Biochemist: The target is a YgjP-like metallopeptidase domain-containing protein from the Chryseobacterium group: MVIKWMEKRWGSCTRNGKITLNTELVKAPKVCIEYVMVHELCHLVIRNHTKDFYDLQAKIFPDWQKWKEKLEKTLA

The starting nanobody, numbered sequentially along its chain, is: QVQLQESGGGLVQPGGSLRLSCAASGSSFIVIAEGWYRQVPGKERELVATILIFGSLRFADSARGRFTISRGNAKNTVYLQMNNLKPEDTAVYYCWSFVYGRGPTFTWGQGTQVTVSS

Co-folded model of the target and the binder:
């Protein structure tokens, strides 16, 4: 896991599973950081934001949208 | 590559308690999230509780305040403590885990029956 400043996103993940997190996440609640990690790792299973992607994400983290919205408001 | 085995299910009277255990085994892996689902016959599986990689807990409304989820000490074990059980809690309980090993995988256990009846 690598932490660096990112202009347009909260995180990314390479095909090798290397997760990069935005340094601005240090300001966010722990659960928001966990949302970013789950989101990026789900992309290793399902690349695009399809129904299947959101179904997988919700299976792991059912209230993910609440914390995505909180993250956006906290760091907006 | 990861195998999950539940235990601790059984018959209990309304108001009673049960503790379910889920043991994970397999090759080297990191747990990203894990928890419990349950299934009443004829219905889809529904989430009961989740514990996330950094310890955040998430509960279904039906479980909040009555159930707790925790990780075992140094072992790959997850517990679901169920208190004040009701007949509506009767279901097959499945543990699940989202892990990163050679890649990310979601795994179900085989299920354990919980029956709440007077």

Structural biologist: All structures and binding changes here are computational predictions, not observations.

Biochemist: What does Y100W/P104W do in the binder's CDR3?

Structural biologist: Y100 touches target G17 and L41 and hydrogen-bonds to the N16 backbone, while P104 rests on target L44 and V45. The variant is predicted to weaken binding. W100 keeps only G17, and W104 meets G17, L41 and L44. Losing the hydrogen bond may outweigh the added bulk.

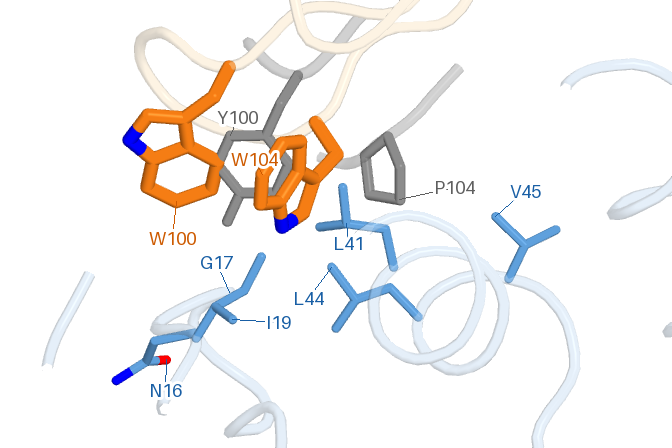
Y100W/P104W near target N16, G17, L41, L44 and V45, with old side chains gray, new ones orange and target residues blue. Only one of the repeated predictions is pictured each time, with dashes for its possible hydrogen bonds; a bond that most other predictions lack is treated as absent in the text.

Biochemist: And W96F/F98W, also in CDR3?

Structural biologist: Both residues lie against target I60, and F98 also meets L41. Predicted binding weakens, so the start remains the working design. W98 adds target C42, but F96 has no steady contact, perhaps because its smaller ring falls short.

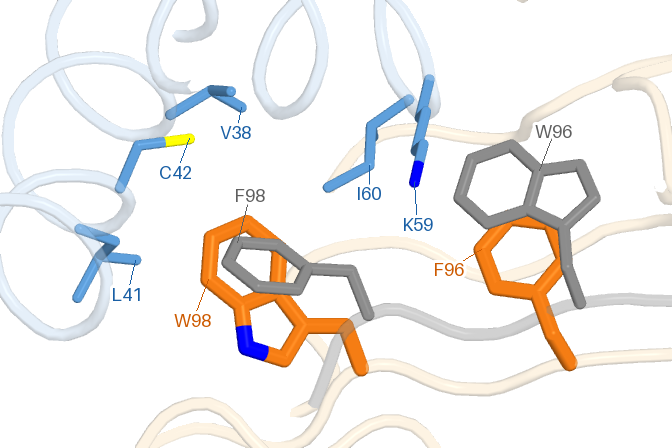
W96F/F98W beside target L41, C42 and I60.

Biochemist: What about L52Y/R58Y in CDR2?

Structural biologist: L52 touches target E34 and F61. R58 lies on target F61 and W67 and forms a salt bridge with D63, but sits near the like-charged K66. This pair is predicted to strengthen binding and joins the working design. Y52 adds packing and a hydrogen bond to the backbone at target I60, while Y58 rests on P62 and D63. Either the new bond or relief from charge repulsion could help.

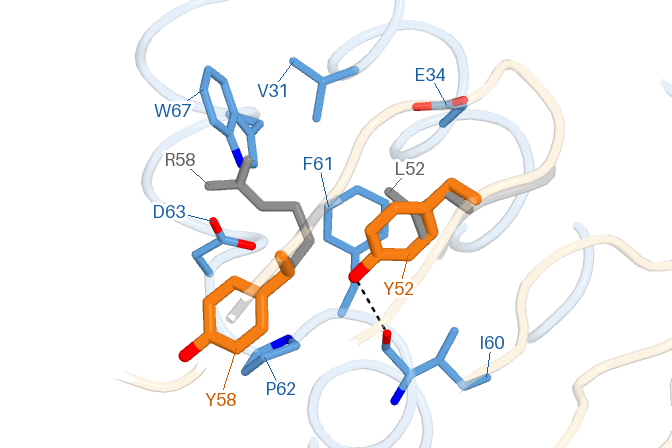
L52Y/R58Y with target E34, I60, F61, P62, D63 and W67.

Biochemist: How does F98I/F106S fare?

Structural biologist: These CDR3 rings flank target I60, with F98 also on L41 and F106 on K59. Binding is predicted to weaken, and both rings stay. I98 holds only I60 and S106 makes no lasting contact, probably leaving nonpolar surface uncovered.

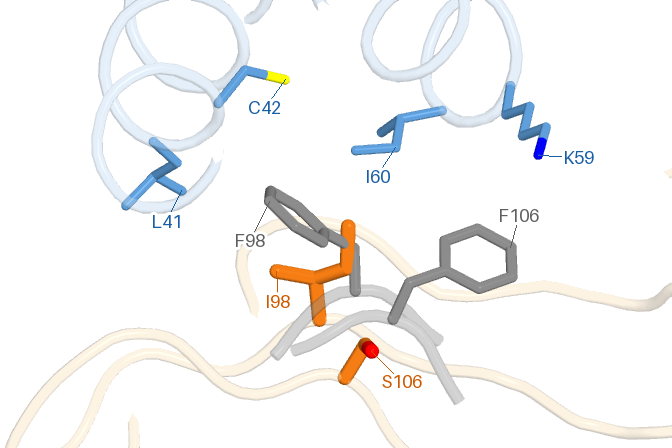
F98I/F106S near target L41, K59 and I60.

Biochemist: Back in CDR2, what about S56K/Y58L?

Structural biologist: S56 touches target V31 and hydrogen-bonds to E34 through both backbone and side chain; Y58 covers target P62 and D63. The prediction is much weaker binding, so neither change is kept. K56 gains target F61, W67 and a salt bridge to D63 but loses the E34 bonds, and L58 retains only P62. A new salt bridge evidently guarantees nothing.

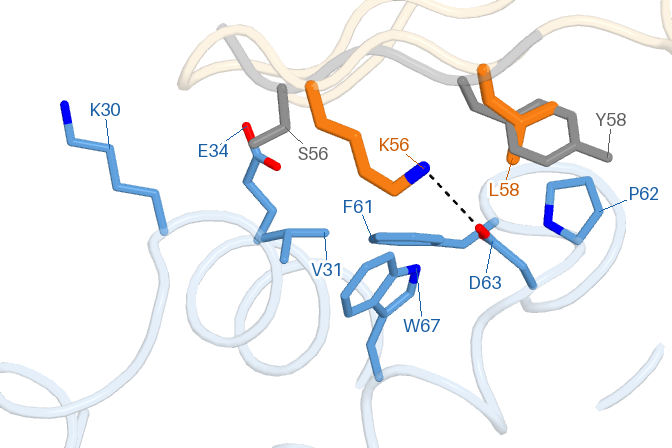
S56K/Y58L among target V31, E34, F61, P62, D63 and W67.

Biochemist: And S56H/P104R?

Structural biologist: S56 has those same contacts, and P104 now touches target L41, L44 and V45. Predicted binding strengthens, and both changes carry forward. H56 fits against target V31, F61 and W67, while R104 finds no steady partner. Elsewhere, binder I32 gains target M37, and binder F98 gains V38 and C42. Ring packing may help, but lysine reached the same residues as histidine, so contacts alone don't settle it.

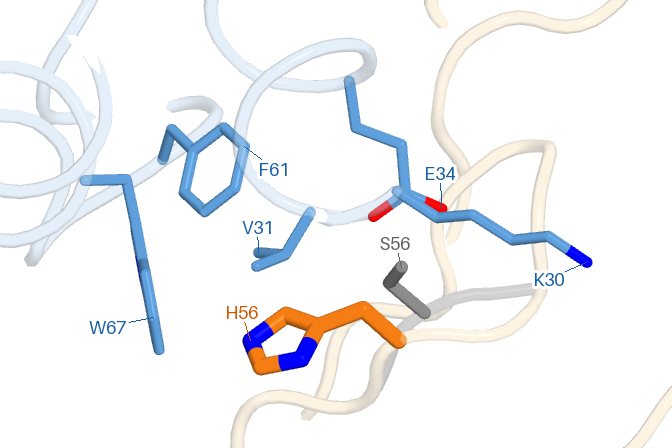
S56H beside target V31, E34, F61 and W67.

Biochemist: What does Y52N do alone?

Structural biologist: Y52 lies on target E34 and F61 and hydrogen-bonds to the I60 backbone. The change is predicted to weaken binding sharply, so tyrosine stays. The variant cannot be placed reliably on the target. Asparagine is probably too short and polar to replace the ring.

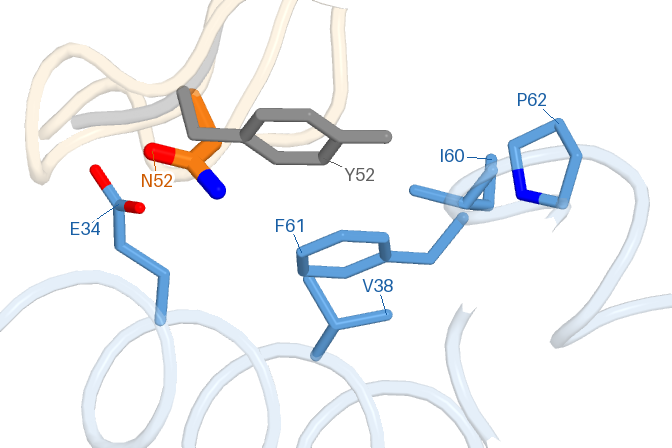
Y52N, overlaid on the working design's pose, near target E34, I60 and F61.

Biochemist: What happens with G55K/F98L?

Structural biologist: The G55 backbone in CDR2 hydrogen-bonds to target E34, and F98 contacts target V38, L41, C42 and I60. Weaker binding is predicted, and the pair is dropped. K55 keeps the bond but adds nothing, while L98 loses C42. Poorer filling or the loss of glycine's flexibility could be responsible.

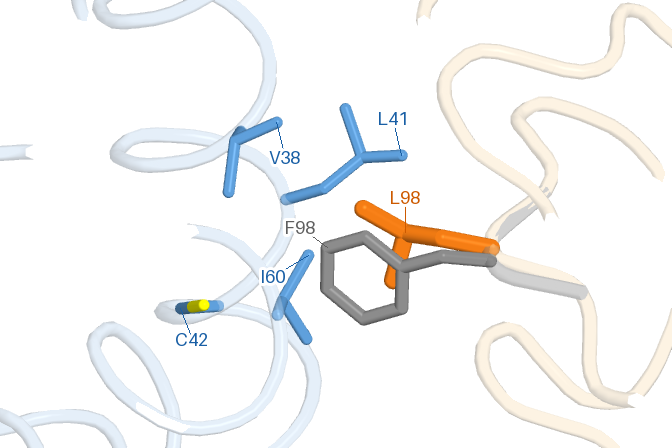
F98L against target V38, L41, C42 and I60.

Biochemist: And F106W?

Structural biologist: F106 rests on target K59 and I60. Tryptophan is predicted to strengthen binding and enters the working design. It keeps those contacts and extends to target L56, although binder F98 loses V38. The larger ring probably buries more of this helix's nonpolar face.

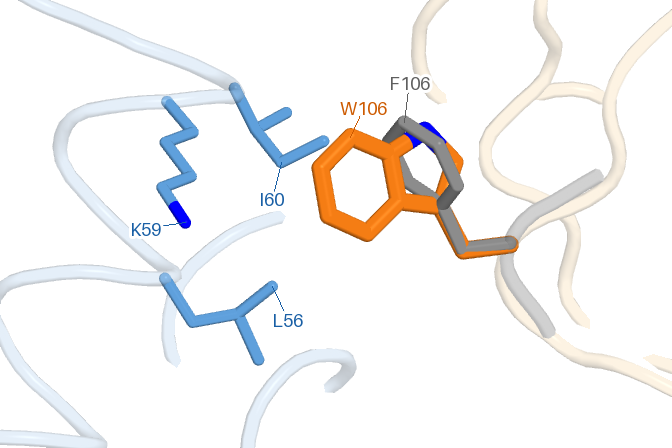
F106W with target L56, K59 and I60.

Biochemist: What about F98G?

Structural biologist: F98 now sits against target L41, C42 and I60. Removing its side chain is predicted to weaken binding, so it stays. G98 only grazes L41, and binder W106 trades target L56 and K59 for L41. The phenyl ring seems both to fill space and to support its neighbour.

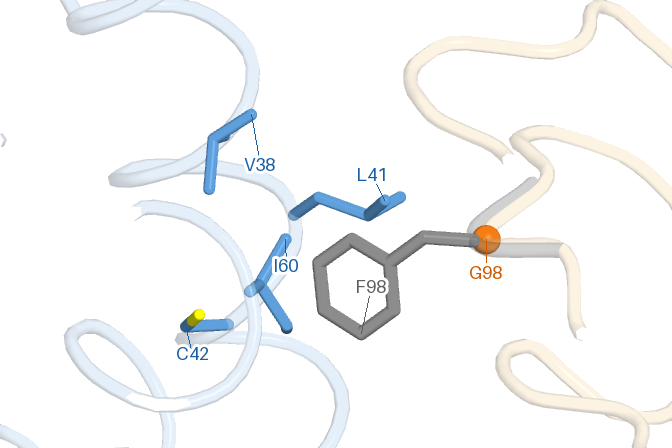
F98G near target V38, L41, C42 and I60.

Biochemist: How about F54G/F98I?

Structural biologist: F54, in CDR2, spreads over target K30, I33, E34 and M37, with a backbone hydrogen bond to E34; F98 is as before. Predicted binding weakens greatly, and the variant is set aside. G54 keeps only the bond and I98 only target I60. Lost aromatic packing is the likely cost, though the two shares can't be separated.

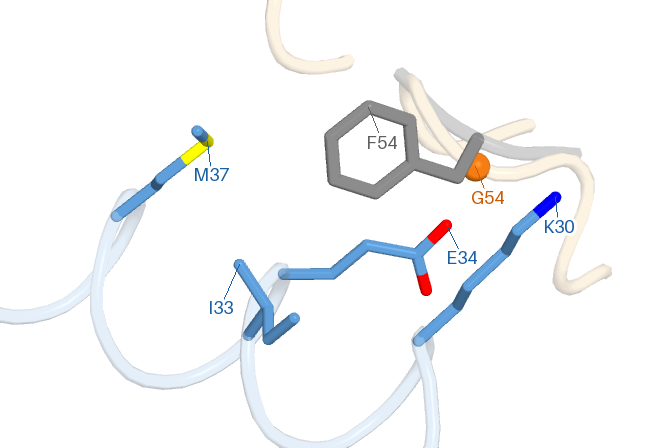
F54G beside target K30, I33, E34 and M37.

Biochemist: And Y52E/Y58P?

Structural biologist: Y52 now touches target E34, V38 and F61 and bonds to the I60 backbone, while Y58 covers target P62 and D63. This variant is predicted to weaken binding severely and is discarded. No dependable binding arrangement emerges. Glutamate might repel target E34, and proline might distort the binder's strand.

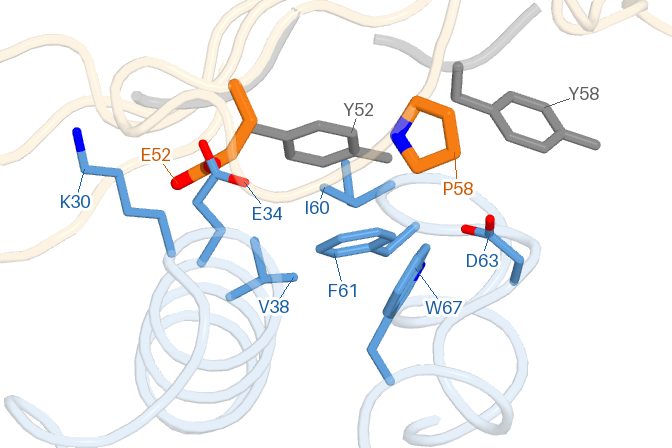
Y52E/Y58P, overlaid on the working design's pose, near target E34, V38, I60, F61 and D63.

Biochemist: What does T50R do in CDR2?

Structural biologist: T50 only brushes target I60. Arginine is predicted to weaken binding, so threonine remains. R50 packs against I60 and hydrogen-bonds to the target backbone at K59 and I60. However, binder framework residue Y37 loses its own bond to K59, and binder L47 leaves target P62. The long side chain seems to displace existing interactions.

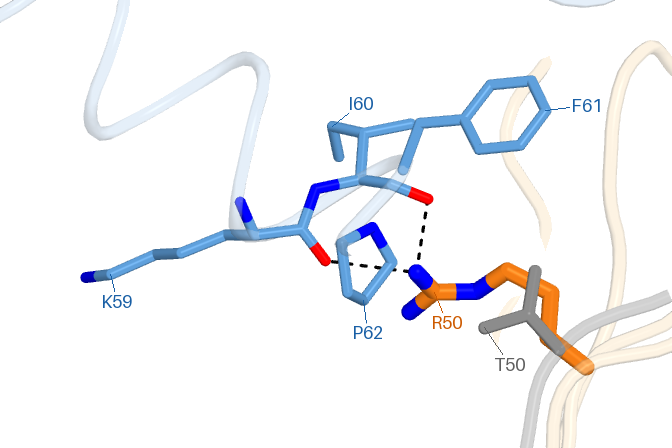
T50R with target K59, I60, F61 and P62.

Biochemist: What about Y52D/H56R?

Structural biologist: Y52 is as before, and H56 lies on target V31, F61 and W67, now with a backbone bond to E34. A large weakening of binding is predicted, and neither change stays. The variant's position on the target is uncertain. As with asparagine and glutamate, a short polar residue at binder position 52 may be enough to explain it.

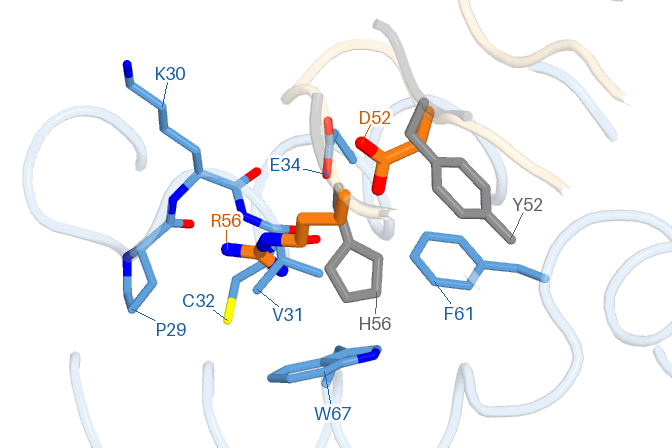
Y52D/H56R, overlaid on the working design's pose, near target V31, E34, F61 and W67.

Biochemist: How does I32Y/W96V fare?

Structural biologist: I32, in CDR1, nestles against target M37, V38 and L41, and W96 touches target I60. Binding is predicted to weaken markedly, so the working design stands. Y32 loses V38, V96 has no stable contact, and binder Y100 loses a hydrogen bond to the target I19 backbone. Tyrosine may fit poorly, while valine, like phenylalanine earlier, seems too small at position 96.

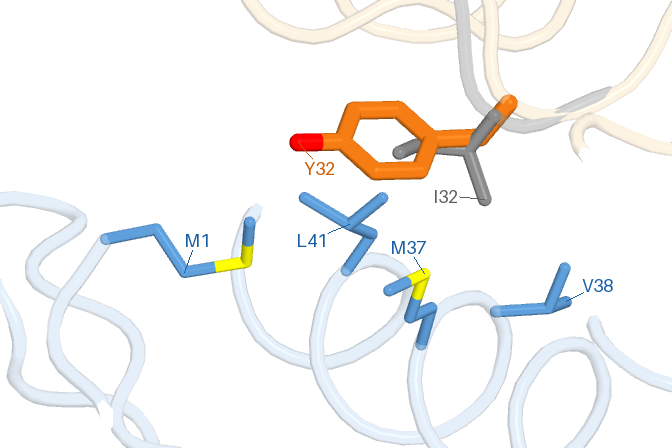
I32Y beside target M37, V38 and L41.

Biochemist: And Y52L/H56S, restoring the starting residues?

Structural biologist: Y52 and H56 both touch target F61, with Y52 also reaching E34, V38 and I60, and H56 reaching V31, E34 and W67. The reversal is predicted to weaken binding and is not kept. S56 regains its side-chain bond to E34 but loses F61 and W67, while L52 gives up V38 and the I60 bond. Together, the rings appear to suit this patch better.

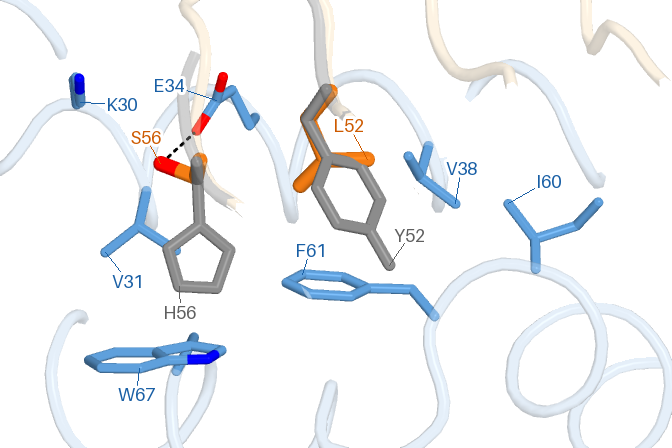
Y52L/H56S among target V31, E34, V38, I60, F61 and W67.

Biochemist: What about I53S/V99P?

Structural biologist: I53 in CDR2 skims target E34 and M37, and V99 in CDR3 skims target L41. Predicted binding weakens greatly, so both are retained. S53 and P99 are just as marginal, and their direct contacts don't explain the result. Binder I32 and Y52 lose target V38, and binder F98 loses C42, suggesting altered loop shapes.

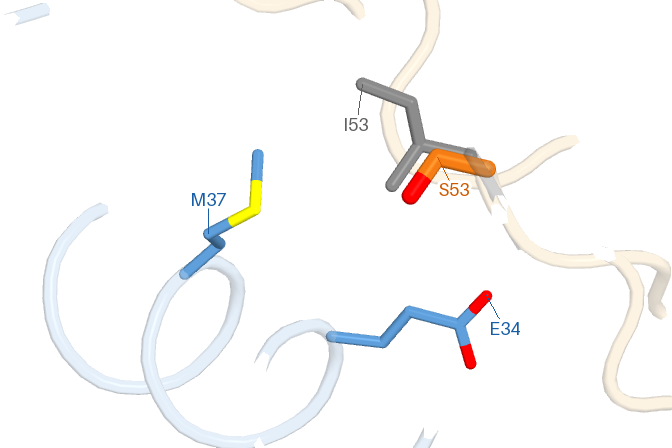
I53S near target E34 and M37.

Biochemist: Which design is best overall?

Structural biologist: The one carrying L52Y/S56H/R58Y/P104R/F106W, which has a confidently modelled interface and is predicted to bind much more strongly than the start: QVQLQESGGGLVQPGGSLRLSCAASGSSFIVIAEGWYRQVPGKERELVATIYIFGHLYFADSARGRFTISRGNAKNTVYLQMNNLKPEDTAVYYCWSFVYGRGRTWTWGQGTQVTVSS

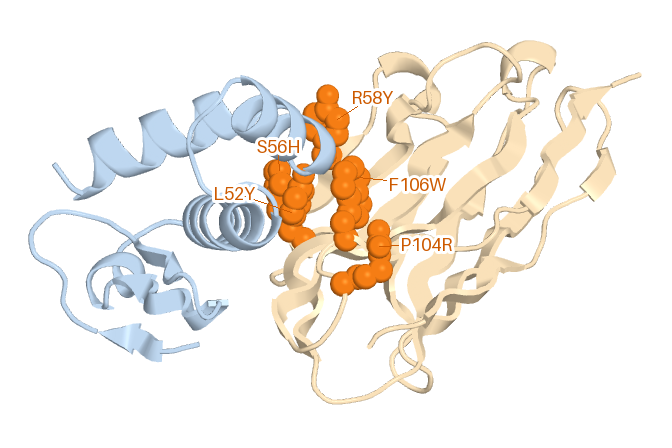
The final complex, with the target pale blue, the binder pale orange and side chains that differ from the start as orange spheres.

Biochemist: So what does this target want from a binder?

Structural biologist: The predictions favor aromatic and nonpolar side chains across its helical face. In CDR2, that means Y52 against target V38 and F61, bonded to the I60 backbone, along with F54 over target I33 and M37, H56 by V31 and W67, and Y58 on P62 and D63. The binder backbone at positions 54 to 56 hydrogen-bonds to target E34, and CDR1 supplies a compact I32 against M37, V38 and L41.

In CDR3, they favor W96, F98 and W106 around target I60, with F98 reaching L41 and C42 and W106 reaching L56. Binder Y100 bonds to the target backbone at G17 and I19, and framework Y37 to that of K59.

They disfavor short polar or acidic residues at binder position 52, shrinking the contact rings, and an arginine at 50 that disrupts its neighbours. Proline and changes at lightly touching loop positions also deserve caution, although that evidence comes only from paired changes.